# Antibody Fv variants against a Chloroflexota response regulator

Target sequence: MKMIRVLIADDHALVRESVRAILANEGDIEIVATAGNGQEAIDLTASHHPDVVVMDISMPKMDGIHATEIIHSKQESTGIVILSMHVNAALIQQALRMGARGYVLKRQVTDELPKAIRAAYLGDVFLSSAIPASYLPR

Starting Fv: VH: EVQLVQSGAEVKKPGSSVKVSCKASGGSFSKYSISWVRQAPGQGLEWMGAIRPKRGRTNYAQKFQGRVTITADESTSTAYMELSSLRSEDTAVYYCARSLGLFVSLKYWGQGTLVTVSS VL: NFMLTQPHSVSESPGKTVTISCTRSSGERVFLYIQWYQQRPGSAPTTVIYESSNRLSGVPDRFSGSIDSSSNSASLTISGLKTEDEADYYCQSVDVSERELIFGGGTKLTVL

Modelled complex:
Amino acid sequence: MKMIRVLIADDHALVRESVRAILANEGDIEIVATAGNGQEAIDLTASHHPDVVVMDISMPKMDGIHATEIIHSKQESTGIVILSMHVNAALIQQALRMGARGYVLKRQVTDELPKAIRAAYLGDVFLSSAIPASYLPR
Amino acid sequence: EVQLVQSGAEVKKPGSSVKVSCKASGGSFSKYSISWVRQAPGQGLEWMGAIRPKRGRTNYAQKFQGRVTITADESTSTAYMELSSLRSEDTAVYYCARSLGLFVSLKYWGQGTLVTVSS
Amino acid sequence: NFMLTQPHSVSESPGKTVTISCTRSSGERVFLYIQWYQQRPGSAPTTVIYESSNRLSGVPDRFSGSIDSSSNSASLTISGLKTEDEADYYCQSVDVSERELIFGGGTKLTVL
Repeated sequence: MKMIRVLIADDHALVRESVRAILANEGDIEIVATAGNGQEAIDLTASHHPDVVVMDISMPKMDGIHATEIIHSKQESTGIVILSMHVNAALIQQALRMGARGYVLKRQVTDELPKAIRAAYLGDVFLSSAIPASYLPR
Repeated sequence: EVQLVQSGAEVKKPGSSVKVSCKASGGSFSKYSISWVRQAPGQGLEWMGAIRPKRGRTNYAQKFQGRVTITADESTSTAYMELSSLRSEDTAVYYCARSLGLFVSLKYWGQGTLVTVSS
Repeated sequence: NFMLTQPHSVSESPGKTVTISCTRSSGERVFLYIQWYQQRPGSAPTTVIYESSNRLSGVPDRFSGSIDSSSNSASLTISGLKTEDEADYYCQSVDVSERELIFGGGTKLTVL
């Protein structure tokens, strides 16, 4: 089974290390790069060619929605999973319209992030269990 | 307009291999995945595997793991599916299909290639 | 692996509306993208609906797709039925853990 190559973009080192620990238990996922802001995420995606980018929605210099749009426009085969603190219909729909294939609530990250990464790798969509499927864009 | 044109029908003996080609017309061959789907007579659709031509990433259905090989040649815009150790149960129409974006949504389908396995 | 269950056949009169269900077996996440394909006798499949509710270009607007996450199912609805709609219809989703595309068993639509 081929490894899913993941880039983690979050401006908090403790969040990046927590995500690393969660994914270390998965036999089919490897972390190939980390970014501290949206521009680094764009640059490292172009150079490392990850299968999936895990993108924090709020980062300095460039927010995760904007970075998602740029990565999606340049790297359509790269899956993008948003990490967020908030259940917000407009924000979720905007993220999906900009090319995200996952939206995972940070409070559910331990149980849901590996599933979201695998879904995004395949081009399916994953929303945290607290998010109604009616939030998918039309 | 995207078209997928497959190689012609084949008759094969049990234990042999078959290699079906799928030529895509259009300028975006490497951008989208190509799936292979088969249909035995009177039966439903069965996914065999896919290739993402950029970087040659493949996924195979567990049922066909070890028997199927999917390749792509970007210079000719052609994908190939090779199925080995053929059995009579492998008699089917074999379709290629191009995805929409990643490989989960199939958008354009080839005309199909009948492969008959008989002793 | 999970299964996608469809009715074996449905029939309805021209001008009427038919709904074809696609139900995913229990034990999985309740959301999913569902694709729908049409196959006329003797022909290759064609794509009707992708990503649950989007029509492929050239597909009439009388075809629509929907999801019901509470019942882990999807539906293809065809209104204003025409005799040309007589075909087999397949739903499709992905088994994320096995990294496989899964097709439903197919539904034969007869227009009488």

The target came from a Chloroflexota response regulator containing a CheY-like receiver domain and an HTH DNA-binding domain. The site centred on target helix residues R118 to L122 and the following loop, G123 to F126, flanked by the N-terminus and loops bearing D28, H49, D51, E76, S77 and R101.

Binder residues are labelled heavy or light, and unlabelled residues belong to the target. Numbering is sequential along each chain. All structures were predicted, and the binding outcomes were computed from their interfaces rather than measured.

## 1. Light R29->I/R99->I

In the starting design, light R29 had no steady target contact. Light R99, in CDR-L3, lay against M1, I4, Y121 and L122, hydrogen-bonded to the K2 backbone and formed a salt bridge with D28. Carrying both isoleucines, the binder was predicted to bind far worse than the starting design, which was retained. The candidate could not be placed reliably on the target. Loss of the light R99 contacts was a plausible cause, although neither change was isolated.

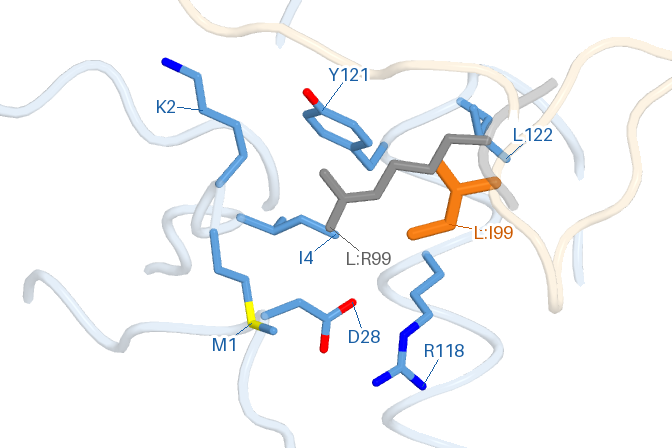
Light R99->I near target M1, K2, I4, D28, Y121 and L122, with the old side chain gray, the new one orange and target residues blue. Each close-up shows one of several predicted models, with close polar atoms joined by dashes; the text goes by what most predictions agree on, which may be fewer bonds.

## 2. Heavy R52->Y/G101->R

Heavy R52, in CDR-H2, hydrogen-bonded to the Y121 backbone, while heavy G101, in CDR-H3, made no consistent contact. Predicted affinity following these changes increased over the starting design, and the candidate became the best design so far. Heavy Y52 rested on S77, and heavy R101 lay against target R101 despite their like charges. The added packing may have outweighed that repulsion and the loss of some backbone hydrogen bonds, but neither change could be credited alone.

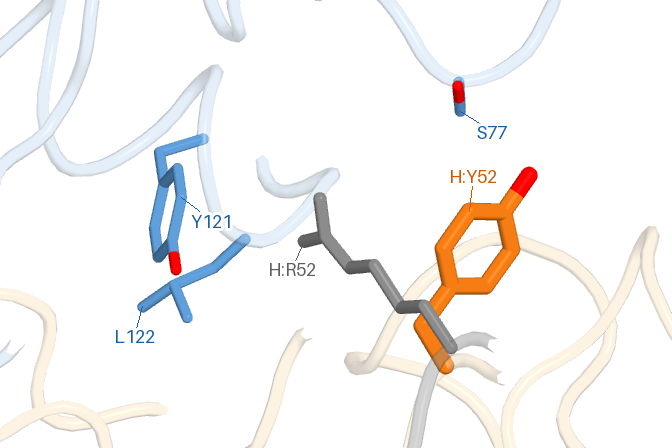
Heavy R52->Y with target S77, Y121 and L122.

## 3. Heavy K54->S/R55->N/R57->H

In CDR-H2, heavy K54 grazed Q75, heavy R55 rested on H49, and heavy R57 paired with D51 while leaning on Y121. For this variant, the modelled interface bound about as well as that of the best design so far, and the changes were not kept. Heavy S54 had no steady contact, heavy N55 brushed K2 and D51, and heavy H57 met K2 and hydrogen-bonded to Y121. The histidine contacts may have offset the lost salt bridge.

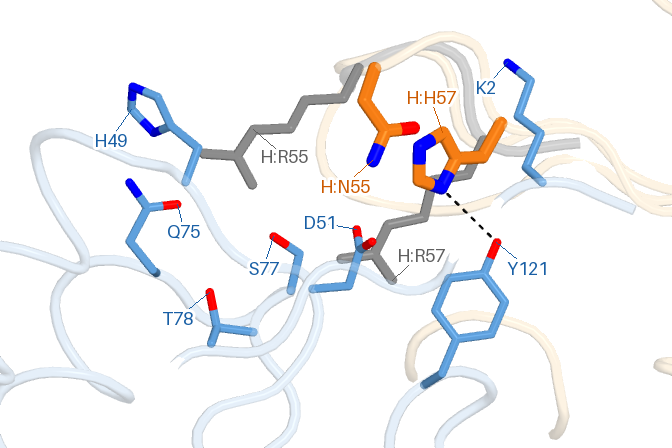
Heavy R55->N/R57->H with target K2, H49, D51, S77 and Y121.

## 4. Heavy L102->G/light E51->D

Heavy L102, in CDR-H3, sat against S77, L122 and G123, and light E51, in CDR-L2, formed a salt bridge with target R101. With both changes, the binder was predicted to bind worse than the best design so far. The glycine only skimmed L122 and G123, and the aspartate had no stable partner. Both were probably too short, since glycine has no side chain to pack and aspartate carries its charge one methylene closer to the backbone.

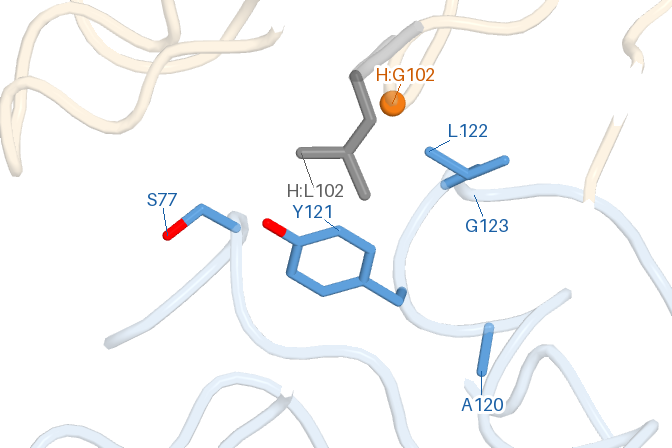
Heavy L102->G with target S77 and A120 to G123.

## 5. Heavy Y52->L/K54->I/F103->L

Heavy Y52 rested on S77 and heavy K54 grazed Q75. Heavy F103 packed against L122, and their backbones were hydrogen-bonded. Computed affinity increased relative to the best design so far, and all three changes were carried forward.

Heavy L52 and I54 touched S77 only lightly, and heavy L103 preserved the interactions with L122. The unchanged heavy R55 moved its packing from H49 to S77 and gained hydrogen bonds to S77 and the P50 backbone. Replacing the bulky tyrosine may have given this arginine room, although the three changes were not tested separately.

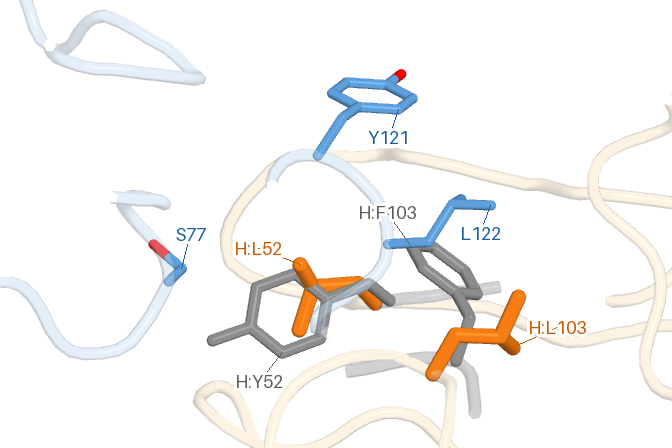
Heavy Y52->L/F103->L with target S77, Y121 and L122.

## 6. Heavy R55->N/L102->G

Heavy R55 now formed a salt bridge with D51 and hydrogen-bonded to S77, T78 and the backbones of H49 and P50. Heavy L102 still covered S77, L122 and G123. This variant's interface was predicted to bind far worse than that of the best design so far. The asparagine scarcely reached D51, and the glycine made only marginal contact with S77 and L122. The decline probably reflected losing a polar network and the adjacent nonpolar packing together.

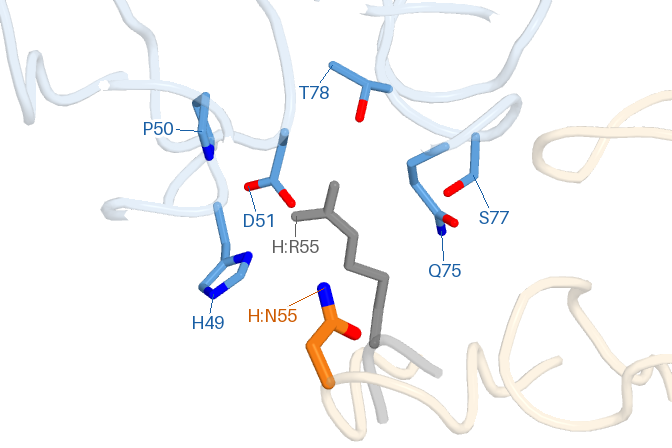
Heavy R55->N with target H49, P50, D51, S77 and T78.

## 7. Heavy R55->N/light R99->L

Heavy R55 engaged the loops around D51 and S77, while light R99 spanned the helix end, the N-terminus and D28. Carrying these changes, the binder was expected to bind far worse than the best design so far. Heavy N55 only brushed D51. Light L99 lay against R118, Y121 and L122 but no longer reached D28 or the N-terminus. Leucine apparently replaced part of the arginine's packing without supplying its length or charge.

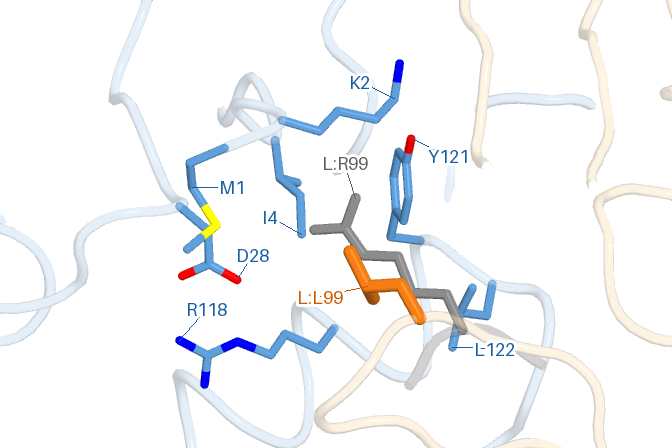
Light R99->L with target M1, K2, D28, R118, Y121 and L122.

## 8. Light L32->S/R99->I

Light L32, in CDR-L1, grazed V125, and light R99 held D28, the N-terminus, Y121 and L122. Predicted affinity following these changes decreased from that of the best design so far. Light S32 gained a hydrogen bond to D124, while light I99 contacted only R118, Y121 and L122. The new bond seemingly fell short of replacing the arginine's salt bridge and backbone hydrogen bond.

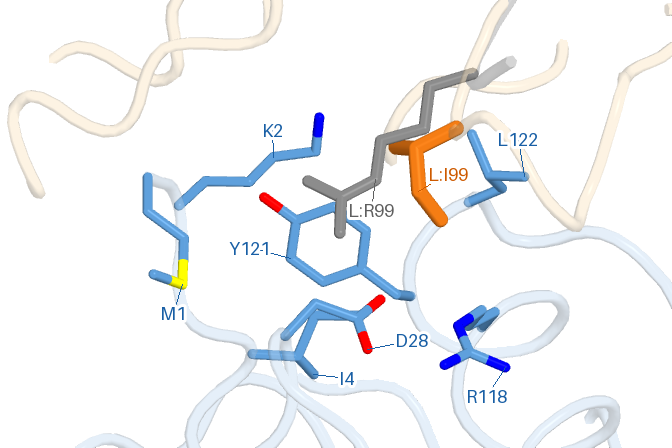
Light R99->I with target K2, I4, D28, R118, Y121 and L122.

## 9. Heavy R55->N/L100->N

Heavy R55 bridged the D51 and S77 loops, whereas heavy L100, in CDR-H3, had no steady target contact. For this variant, the modelled interface bound far worse than that of the best design so far. Heavy N55 skimmed K2 and D51, and heavy N100 found no partner. Loss of the arginine network was the likely cause, and the contacts did not reveal whether heavy L100->N added to it.

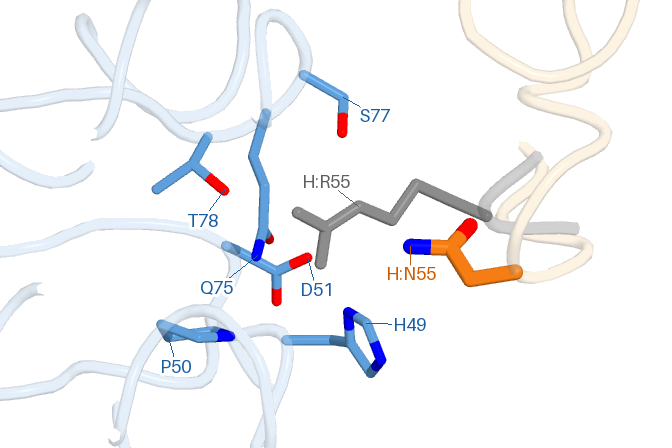
Heavy R55->N beside target H49 to D51, Q75, S77 and T78.

## 10. Heavy R55->N/light L32->S

Heavy R55 made its polar contacts around D51, and light L32 lightly touched V125. With both replaced, the binder was predicted to bind worse than the best design so far. Heavy N55 had no lasting contact, but light S32 again hydrogen-bonded to D124, and light F31 gained packing against L127 and P132. These gains may explain why the decline was milder than in candidates 6, 7 and 9.

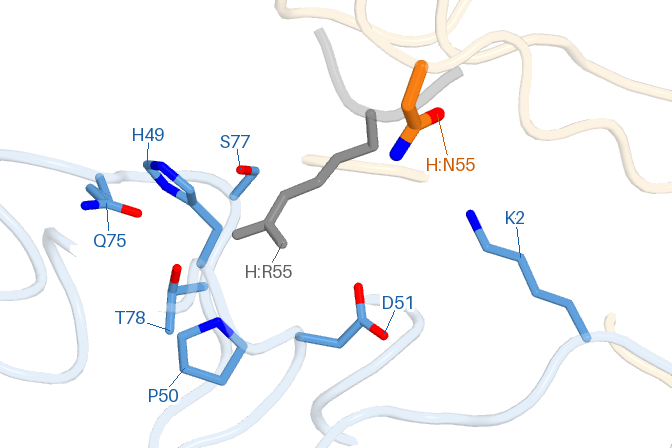
Heavy R55->N with target K2, H49, P50, D51, S77 and T78.

## 11. Light R29->F/V96->F

Light R29, in CDR-L1, now rested on F126, and light V96, in CDR-L3, fitted among R118, A119, L122 and D124. Computed affinity following these changes fell far below that of the best design so far. No reliable binding arrangement emerged, so new contacts could not be assigned. A phenyl ring may have been too large for the valine's space, although the change at light 29 could also have contributed.

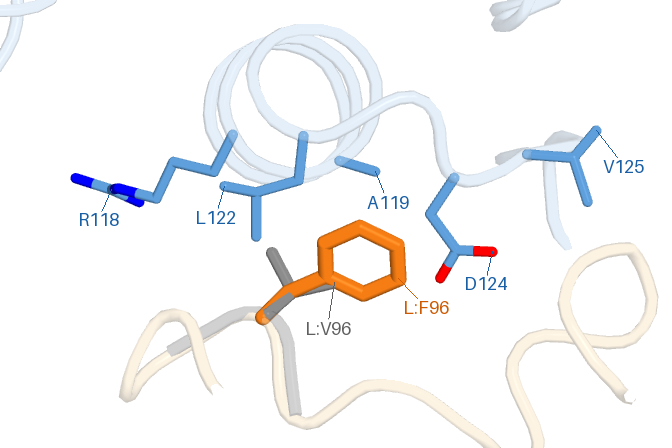
Light V96->F, laid onto the earlier design's pose, with target R118, A119, L122, D124 and V125.

## 12. Heavy V104->A/light R99->I

Heavy V104, in CDR-H3, lay over G123 and D124, and light R99 linked the helix end to D28 and the N-terminus. This variant's interface was predicted to bind far worse than that of the best design so far. Heavy A104 kept G123 and gained a backbone hydrogen bond with L122 but lost D124. Light I99 was again confined to the helix. Reduced packing on the loop may have compounded the loss of the arginine.

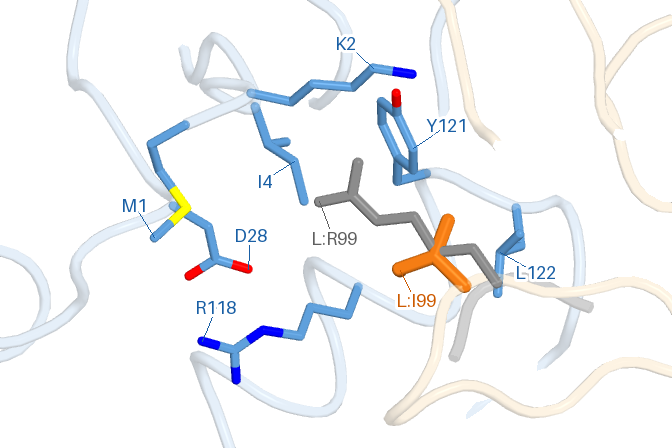
Light R99->I beside target M1, K2, D28, R118, Y121 and L122.

## 13. Heavy L52->Q/light S53->D

Heavy L52 grazed S77, and light S53, in CDR-L2, grazed R138. Carrying these changes, the binder was predicted to bind far worse than the best design so far. Both new residues kept the same faint contacts, which did not explain the decline. Elsewhere, hydrogen bonds were lost from heavy R57 to Y121 and from heavy R101 to H72 and the G99 backbone, suggesting an indirect effect.

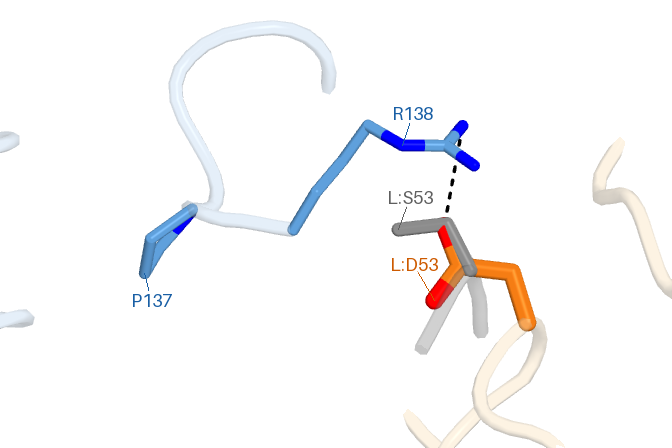
Light S53->D with target P137 and R138.

## 14. Heavy R55->S/G56->W

Heavy R55 joined the D51 and S77 loops, and its neighbour heavy G56 just reached K2. Modelled affinity following these changes decreased sharply relative to the best design so far. The serine and tryptophan each only brushed K2, and heavy R57 lost a hydrogen bond to Y121. Serine was presumably too short to sustain the arginine's network, and the large ring added no compensating packing.

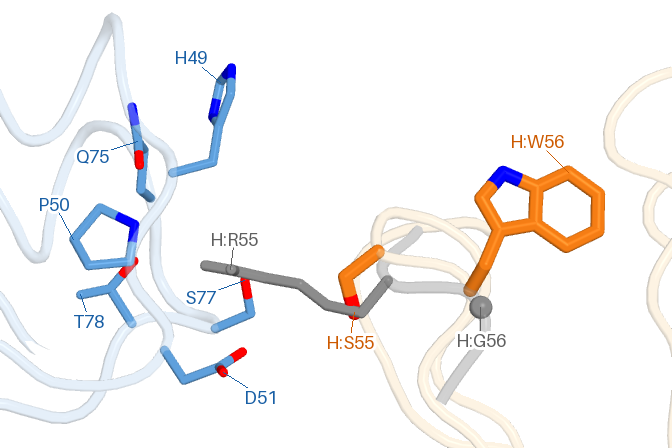
Heavy R55->S/G56->W with target H49, P50, D51, S77 and T78.

## 15. Heavy R55->N/heavy L102->G/light R99->L

Heavy R55 and light R99 anchored networks around D51 and D28, respectively, and heavy L102 covered S77, L122 and G123. For this variant, the interface was predicted to bind far worse than that of the best design so far. Heavy N55 and G102 kept only glancing contacts, light L99 lay on the helix, and the binder shifted on the target. New contacts from heavy K31 to Q75 and heavy R57 to the M3 backbone apparently could not replace those lost.

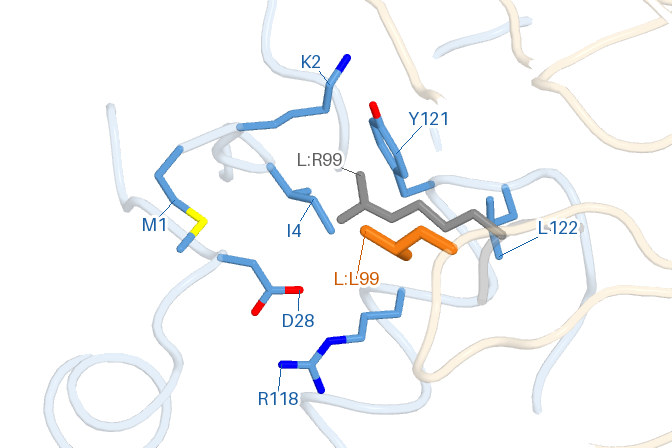
Light R99->L beside target K2, I4, D28, R118, Y121 and L122.

## Final design

Candidate 5 was the best overall, carrying heavy R52->L/K54->I/G101->R/F103->L relative to the start, with the light chain unchanged. Its interface was modelled with confidence, and it was predicted to bind far better than the starting design.

Final Fv: VH: EVQLVQSGAEVKKPGSSVKVSCKASGGSFSKYSISWVRQAPGQGLEWMGAILPIRGRTNYAQKFQGRVTITADESTSTAYMELSSLRSEDTAVYYCARSLRLLVSLKYWGQGTLVTVSS VL: NFMLTQPHSVSESPGKTVTISCTRSSGERVFLYIQWYQQRPGSAPTTVIYESSNRLSGVPDRFSGSIDSSSNSASLTISGLKTEDEADYYCQSVDVSERELIFGGGTKLTVL

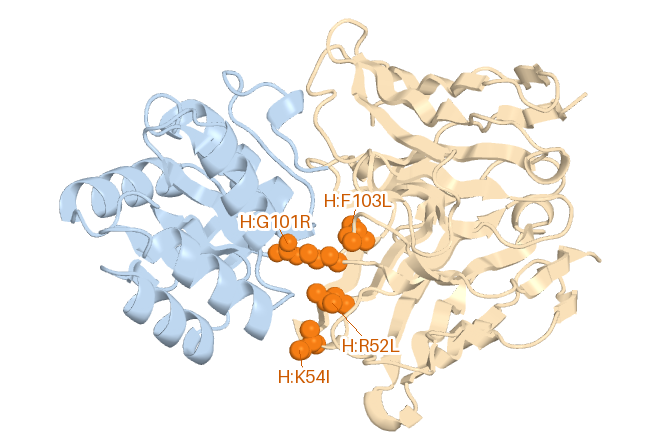
The whole final complex, with the target pale blue, the binder pale orange and side chains that differ from the start as orange spheres.

## What the predictions favored

The predictions favored compact nonpolar side chains over target L122 to D124, namely leucine at heavy 102 and 103 and valine at heavy 104 and light 96. Around this centre, they favored long charged side chains: arginine at light 99 for D28 and the N-terminus, arginine at heavy 55 for the D51 and S77 loops, and glutamate at light 51 for target R101. Arginines at heavy 55 and 57 were replaceable in candidate 3, but once heavy R55 had formed its wider network beside heavy L52 and I54, every candidate lacking it fared worse. Arginine at heavy 101 was accommodated despite the nearby positive charge.

The predictions argued against shortening or neutralizing heavy R55 and light R99 in the final design, trimming heavy L102, heavy V104 or light E51, and enlarging light V96. They also disfavored the pair heavy L52->Q/light S53->D. Because every candidate combined changes, the evidence was strongest where losses recurred, which supported keeping arginine at heavy 55 and light 99 and leucine at heavy 102.